The target here is the pullulanase-specific type II secretion system component B from *Klebsiella pneumoniae*, possibly a single domain of it. The binder is a nanobody of 122 residues. Both chains are numbered sequentially from their first residue, so the nanobody positions don't follow an antibody numbering scheme.

Target sequence: MDSDTLPPLRYSAHVYASLPEKRSIVLNGKAWTEGDSPLPNLVVEQIQQDVTIFSFNGTTFTLAALEDWPGGKIDEEPKEE

Starting nanobody: QVQLVESGGGLVQAGGSLRLSCAASGRTDLITIMGWFRQAPGKERDIVAAISRDGSWTYYADSVKGRFTISRDNAKNTVYLQMNSLKPEDTAVYYCNAQSYDYPEGRLTISWGQGTQVTVSS

Predicted complex (target, then binder):
Amino acid sequence: MDSDTLPPLRYSAHVYASLPEKRSIVLNGKAWTEGDSPLPNLVVEQIQQDVTIFSFNGTTFTLAALEDWPGGKIDEEPKEE
Amino acid sequence: QVQLVESGGGLVQAGGSLRLSCAASGRTDLITIMGWFRQAPGKERDIVAAISRDGSWTYYADSVKGRFTISRDNAKNTVYLQMNSLKPEDTAVYYCNAQSYDYPEGRLTISWGQGTQVTVSS
């Protein structure tokens, strides 16, 4: 149980549209839209033409459309203190 | 691991232009994406533009499409944001952002610059 680790995501479909409610992606065989949480602490923030922007534990990161996430930790720098 | 230094901010009249620069140093070989976010007083930090390491894709927020252009000079590990037709609502602190991935460690790291102020007067 490691809440800092984002499990692998197989990113198999990407549908962009000008209307946000018509945008979707498929991660691990399920469809998601903006605002959805495919996994605990993971939010689909914005689905754009060539990228999807996520947050994980409050840290914003980006995957290119159809780019799988191989698993791992997501950190934010720089950290003071 | 990655240090980002922004420059180019300032005060400009509506309709004017500014060019922001962000120089990356350190483990720049791991950077996969660089971009710009902005934060106006009392608001959340929002993405403005992003570019892949090889330049194969770019992203722009709808509010800046057609006015802002992101570009990358790979030899200098520097990204630029050309901001044209500036509006008062573009006023914000602009932050450079880098996304790095270390495959052997299985670790994605987000790095931020200290920010540069852009003020657009009407």

All structures and outcomes below are computed: they are model-based predictions, and no effect has been tested at the bench.

In the starting pose, the nanobody's CDR3 ran alongside a target strand, K73 to E77. Binder residues G106, L108 and I110 paired with it through backbone-backbone H-bonds. The L108 side chain packed against target F61, W69 and I74, and I110 against T59, F61 and E76. Between them, R107 formed a salt bridge with target D75, and T109 touched E77. Y101 reached the target loop at W69, P70 and G71. On the other side, W57 and Y59 from CDR2 covered target V51, I53 and A64, with Y59 also H-bonded to Q46. I33, Q99 and framework residues F37, I47 and W112 completed the contact surface.

## Round 1: I33A

I33 sits in CDR1, and its side chain packed on target T62. The replacement was alanine, which keeps the position nonpolar but cuts the side chain down to a single methyl group.

The variant scored above the baseline, so I33A was carried forward. A33 made only slight contact with T62, while the side chain of binder Q99 gained an H-bond to that same threonine. A plausible reading is that a polar partner suits T62 better than the bulk of isoleucine did.

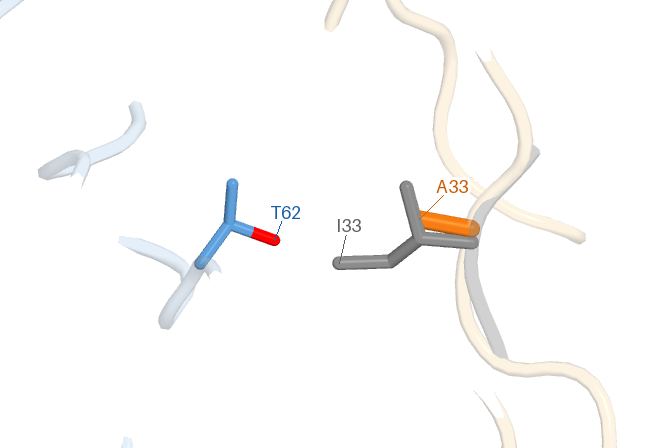
Close-up of I33A, with the old side chain in gray, the new one in orange and target residue T62 in blue. These views use one predicted model apiece and draw its polar contacts as dashes; the text goes by what most predictions agree on, which may be fewer bonds.

## Round 2: I110R

I110 lies late in CDR3. Its side chain packed on target T59, F61 and E76, and its backbone H-bonded to the backbones of D75 and E77. The replacement put a long, positively charged arginine there.

Predicted affinity was far lower, and the baseline stayed as it was. The model no longer settled on a trustworthy placement of the nanobody, so there are no new contacts to interpret. Arginine could in principle attract the acidic residues nearby, but the likely problem is a charged group replacing a nonpolar one beside F61.

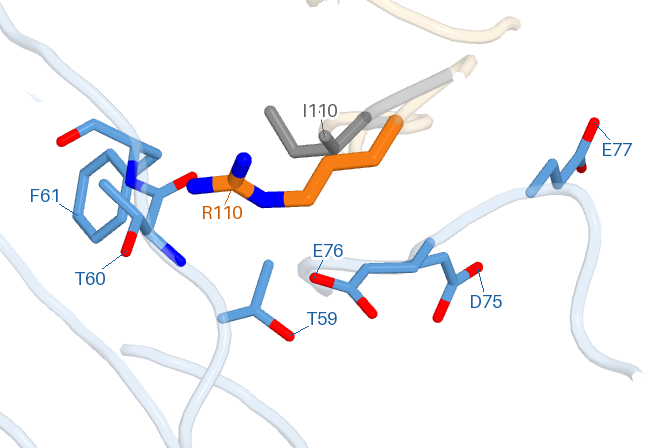
Close-up of I110R laid onto the earlier design's pose, with target residues T59, T60, F61, D75, E76 and E77.

## Round 3: R107Q

R107, also in CDR3, packed on target K73 and D75 and formed a salt bridge with D75. Glutamine is shorter, still polar, and uncharged.

This replacement is predicted to be strongly harmful, and it was not kept. The modelled complex lost its well-defined arrangement. Glutamine can still H-bond, but it cannot form a salt bridge, so the missing positive charge opposite D75 is the likeliest reason.

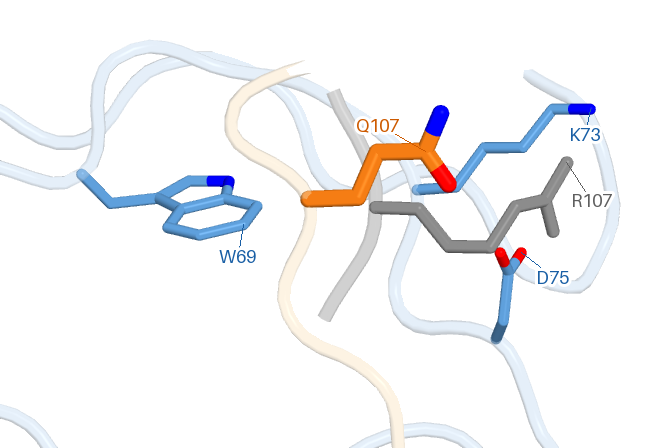
Close-up of R107Q, with target residues W69, K73 and D75.

## Round 4: L108D

L108 sat in the middle of the CDR3 pairing. Its side chain packed on target F61, W69 and I74, while its backbone H-bonded to the backbones of K73 and D75. The replacement was aspartate, which is smaller and negatively charged.

The variant scored far below the baseline and was dropped. Again no dependable pose came out of the model. A charge is a poor match for the nonpolar surface made by F61, W69 and I74, which probably explains the drop.

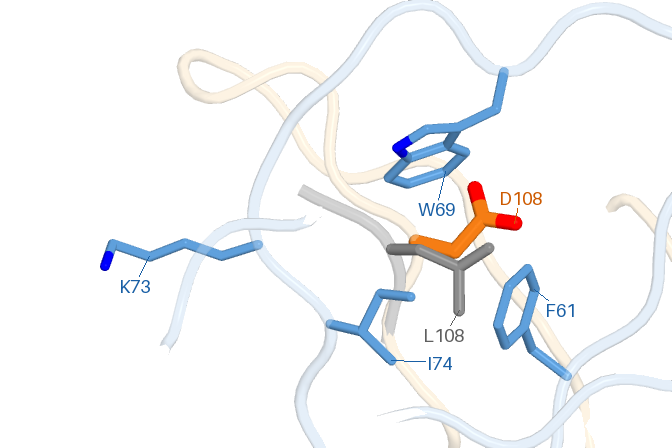
Close-up of L108D laid onto the earlier design's pose, with target residues F61, W69, K73 and I74.

## Round 5: L108F

The same leucine, with the same contacts to target F61, W69 and I74, was replaced by phenylalanine. That keeps the position nonpolar but adds an aromatic ring.

It is expected to hurt badly, and the baseline was unchanged. The model could not place this variant reliably either. Since phenylalanine is nonpolar, polarity can't be the reason here; its larger, flat side chain may simply not fit where leucine did.

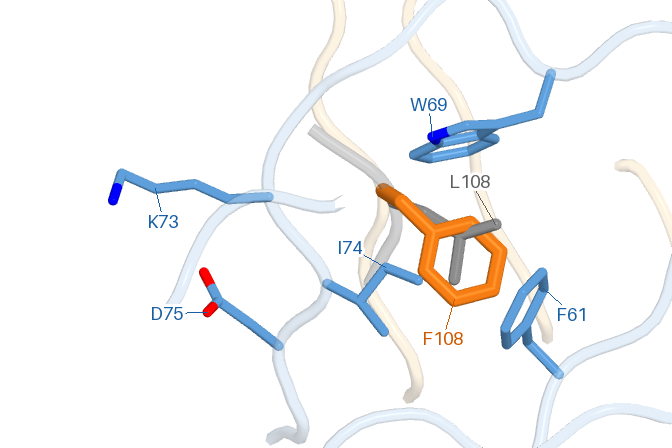
Close-up of L108F laid onto the earlier design's pose, with target residues F61, W69, K73, I74 and D75.

## Round 6: R53W

R53 is in CDR2 and had no lasting contact with the target. The replacement exchanged its positive charge for the large aromatic side chain of tryptophan.

The variant scored above the baseline, and R53W joined I33A in the design carried forward. W53 made no lasting contact with the target either. The visible change was at its CDR2 neighbor W57, which now also packed on target T62. The benefit may therefore be indirect, but the contacts don't show how W53 would bring it about.

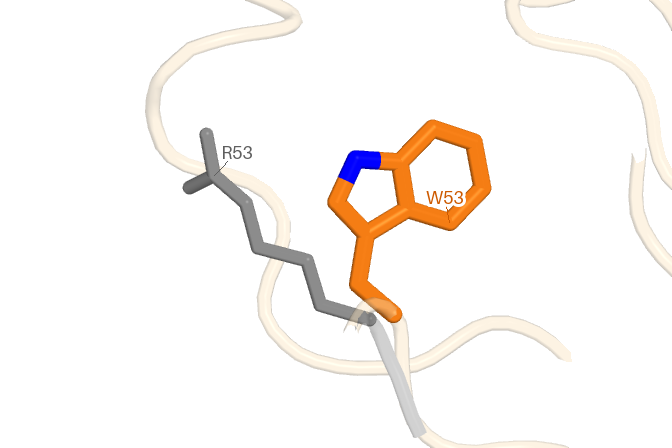
Close-up of R53W, where no target residue is close enough to be drawn.

## Round 7: T109R

T109, in CDR3, made only slight contact with target D75 and E77 in the current baseline. Arginine brought a longer side chain and a positive charge.

Predicted affinity was lower, so threonine stayed. R109 still only grazed D75, and the framework residue W112 lost both its H-bond to target E76 and its packing there. On charge alone, arginine near acidic residues looks attractive, but no salt bridge appeared to offset what W112 lost. The larger side chain may have disturbed that neighboring contact.

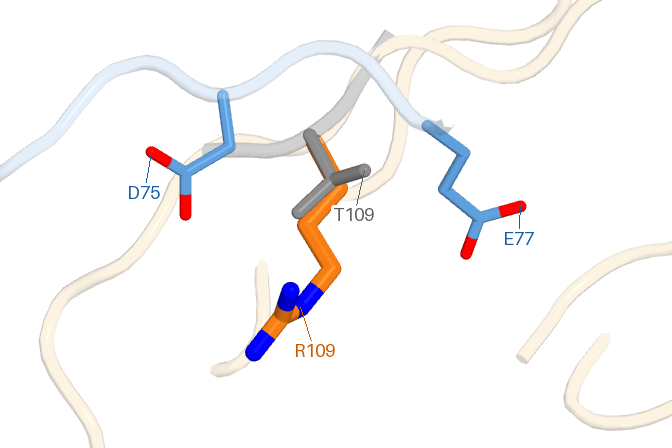
Close-up of T109R, with target residues D75 and E77.

## Round 8: G106L

G106 opens the paired stretch of CDR3, with a backbone-backbone H-bond to target K73. Glycine has no side chain; leucine adds a nonpolar one.

This replacement is predicted to be helpful, and G106L was carried forward with I33A and R53W. L106 kept the backbone H-bond to K73. Elsewhere in CDR3, the side chain of Y101 H-bonded to the backbone of target G71, and Y103 packed on P70. Leucine generally leaves a backbone less flexible than glycine does, which may have steadied the loop, though the contacts alone can't prove it.

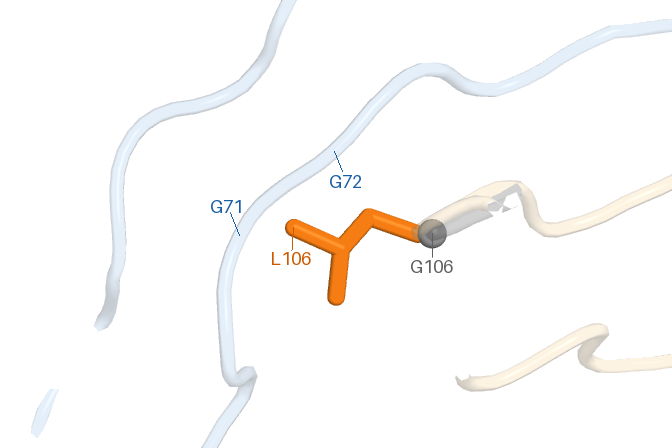
Close-up of G106L, with target residues G71 and G72.

## Round 9: T109N

In the new baseline, T109 packed on target E77. The replacement was asparagine, which is slightly larger and more polar, with no charge.

The variant scored far below the baseline and was not kept. N109 lost the packing on E77 and made only a weak contact with D75. Threonine's methyl group gives it a small nonpolar surface that asparagine lacks, which may matter here. Still, the lost contact is modest beside the size of the drop, so the explanation is incomplete.

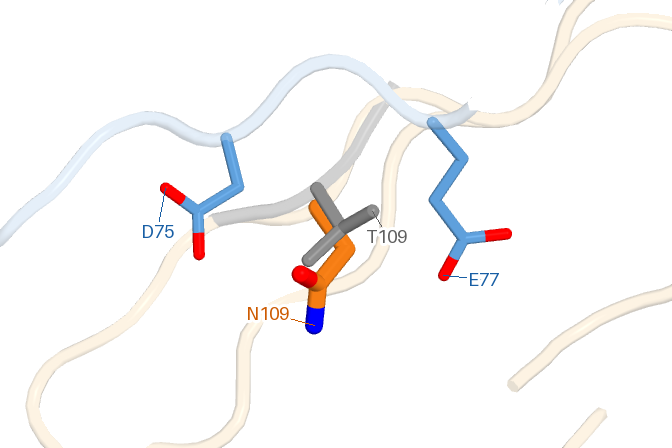
Close-up of T109N, with target residues D75 and E77.

## Round 10: Y101E

Y101 packed on target W69 and P70, and its side chain H-bonded to the backbone of G71. The replacement removed the aromatic ring and introduced a negative charge.

It is predicted to be harmful, and the baseline held. E101 lost all of those contacts and sat near target E67, which carries the same charge. I110 gained packing on F61, but that did not make up the difference. Repulsion between the two glutamates, together with the lost aromatic packing, is the probable cause.

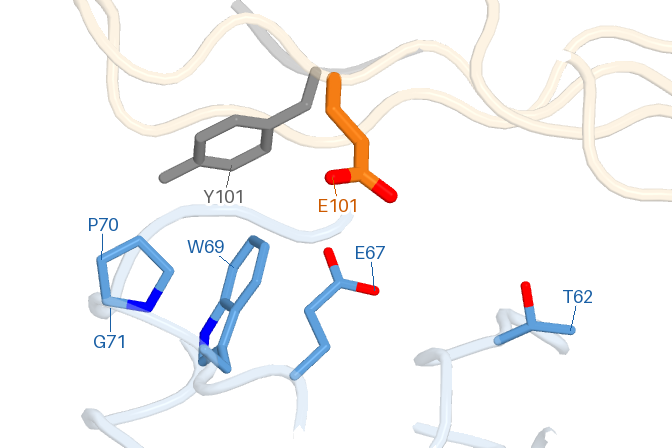
Close-up of Y101E, with target residues T62, E67, W69, P70 and G71.

## Round 11: Y101F

At the same position, with the same contacts to target W69, P70 and G71, the replacement was phenylalanine. It keeps the ring but lacks tyrosine's hydroxyl.

This one looks harmless: it scored about level with the baseline, and tyrosine was retained. F101 still packed on W69 and P70 but lost the H-bond to the backbone of G71. Contact with P70 also shifted, with L106 gaining packing there and Y103 losing it. The aromatic ring seems to matter more at this position than the hydroxyl.

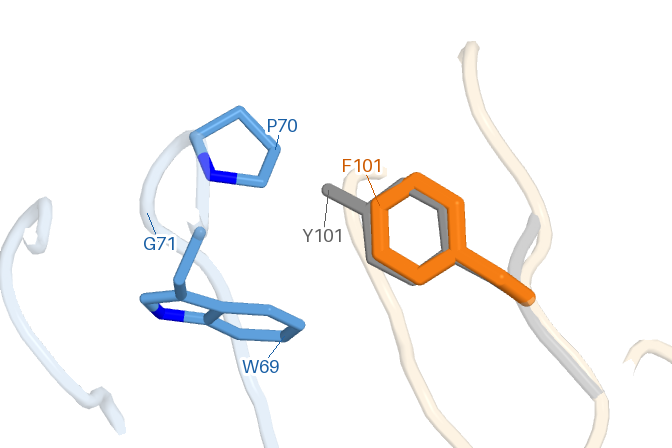
Close-up of Y101F, with target residues W69, P70 and G71.

## Round 12: I110N

I110 now packed on target T59 and E76 and kept its backbone-backbone H-bonds with D75 and E77. Asparagine put an uncharged polar side chain in its place.

Predicted affinity fell sharply, and isoleucine stayed. As with arginine at this position, the model found no dependable pose. Asparagine has no charge, so the shared feature is the loss of a nonpolar side chain, and that is the simplest explanation for both results.

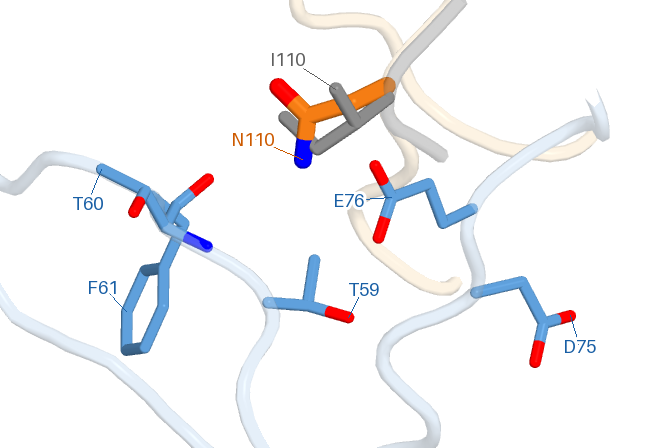
Close-up of I110N laid onto the earlier design's pose, with target residues T59, T60, F61, D75 and E76.

## Round 13: Y59T

Y59, in CDR2, H-bonded to target Q46 and packed on Q46, Q48 and I53. Threonine keeps a hydroxyl but is much smaller and has no ring.

The variant scored far below the baseline and was rejected. T59 packed only on target V51. Three new H-bonds formed elsewhere, from binder D46 to target Q46, D62 to Y16 and K65 to Q49. Against that, W57 lost its packing on D50, and Q99 lost its contacts with F61 and T62. Threonine is probably too small to cover the surface tyrosine did, and the extra H-bonds were not enough to compensate.

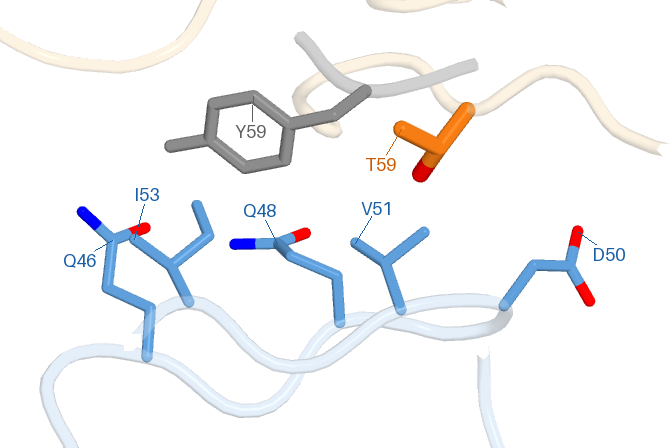
Close-up of Y59T, with target residues Q46, Q48, D50, V51 and I53.

## Round 14: L108V

L108 still packed on target F61, W69 and I74, with its backbone H-bonds to K73 and D75 in place. Valine is also nonpolar and branched, but smaller.

The replacement is expected to hurt a great deal, so leucine remained. V108 kept both backbone H-bonds and its packing on W69 and I74 but lost F61. Y101 also lost its packing on P70 and its H-bond to the backbone of G71, and W57 lost D50. Valine's shorter side chain likely leaves the space near F61 underfilled.

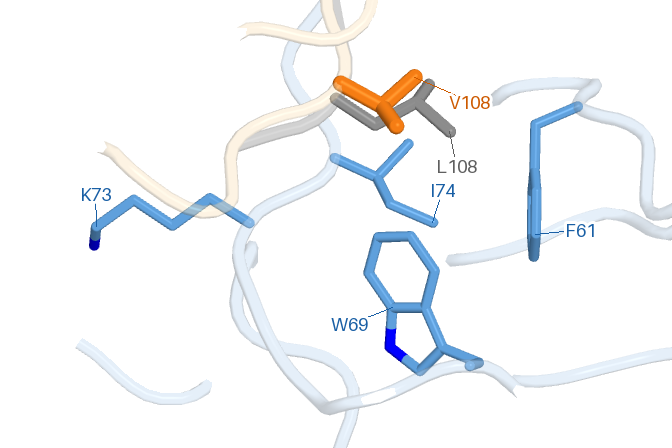
Close-up of L108V, with target residues F61, W69, K73 and I74.

## Round 15: W57I

W57, in CDR2, packed on target D50, V51, T62 and A64. Isoleucine keeps the position nonpolar but gives up the broad aromatic surface.

Predicted affinity was far lower, and tryptophan stayed. I57 touched only D50, and Y103 lost its packing on P70. Being nonpolar was evidently not enough in the model; the likely reason is that isoleucine is too small to span the patch tryptophan covered.

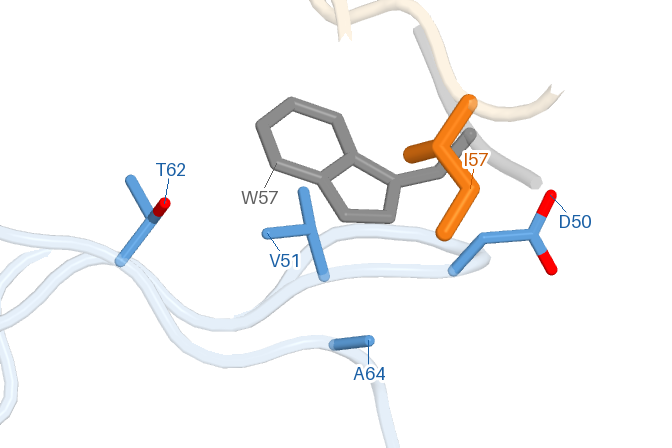
Close-up of W57I, with target residues D50, V51, T62 and A64.

## Round 16: L108W

The last replacement returned to L108 and its packing on target F61, W69 and I74. Tryptophan is nonpolar over most of its surface and much larger than leucine.

It scored far below the baseline and was not kept. The model again gave no trustworthy pose. As with phenylalanine, excess size is the likeliest reason.

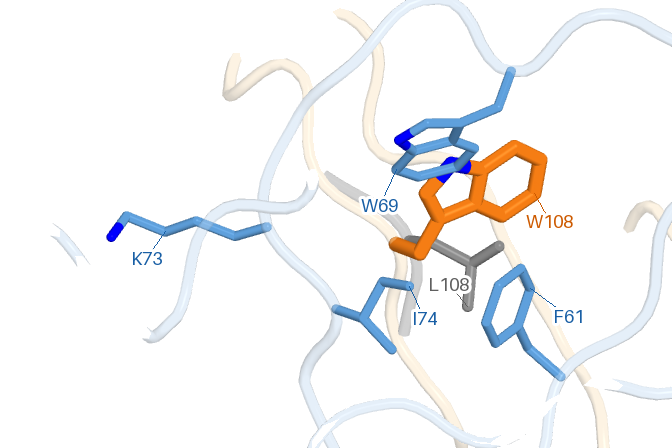
Close-up of L108W laid onto the earlier design's pose, with target residues F61, W69, K73 and I74.

## Where the design ended up

The best design overall was the one that emerged from round 8, carrying I33A + R53W + G106L. It scored far above the starting nanobody.

Final nanobody: QVQLVESGGGLVQAGGSLRLSCAASGRTDLITAMGWFRQAPGKERDIVAAISWDGSWTYYADSVKGRFTISRDNAKNTVYLQMNSLKPEDTAVYYCNAQSYDYPELRLTISWGQGTQVTVSS

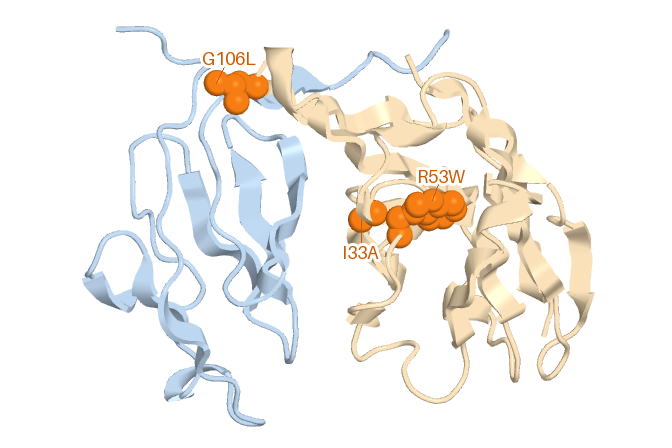
The whole final complex, with the target in pale blue, the binder in pale orange and the side chains that differ from the start as orange spheres.

## What this target wants from a binder

The predictions favor a CDR3 that pairs with the target strand from K73 to E77 and presents nonpolar and polar side chains in the right places. Position 108 was the most exacting: leucine outscored aspartate, valine, phenylalanine and tryptophan, which points to a nonpolar side chain of a particular size against F61, W69 and I74. Position 110 also favors a nonpolar residue, since both arginine and asparagine did very badly.

Position 107 favors a positive charge opposite D75, though only glutamine was tried as an alternative. At 109, threonine beat both arginine and asparagine, so acidic neighbors alone don't make a positive charge welcome. Position 101 favors an aromatic ring on W69 and P70; the hydroxyl looks optional, and a negative charge near E67 is best avoided.

In CDR2, the predictions favor large aromatic residues at 57 and 59, where smaller side chains lost contact and scored much lower. The three replacements that were kept hold a subtler lesson. Alanine at 33, tryptophan at 53 and leucine at 106 each helped with little or no new contact of their own, while contacts changed at other binder residues. Their benefits look indirect, and the reasons remain tentative.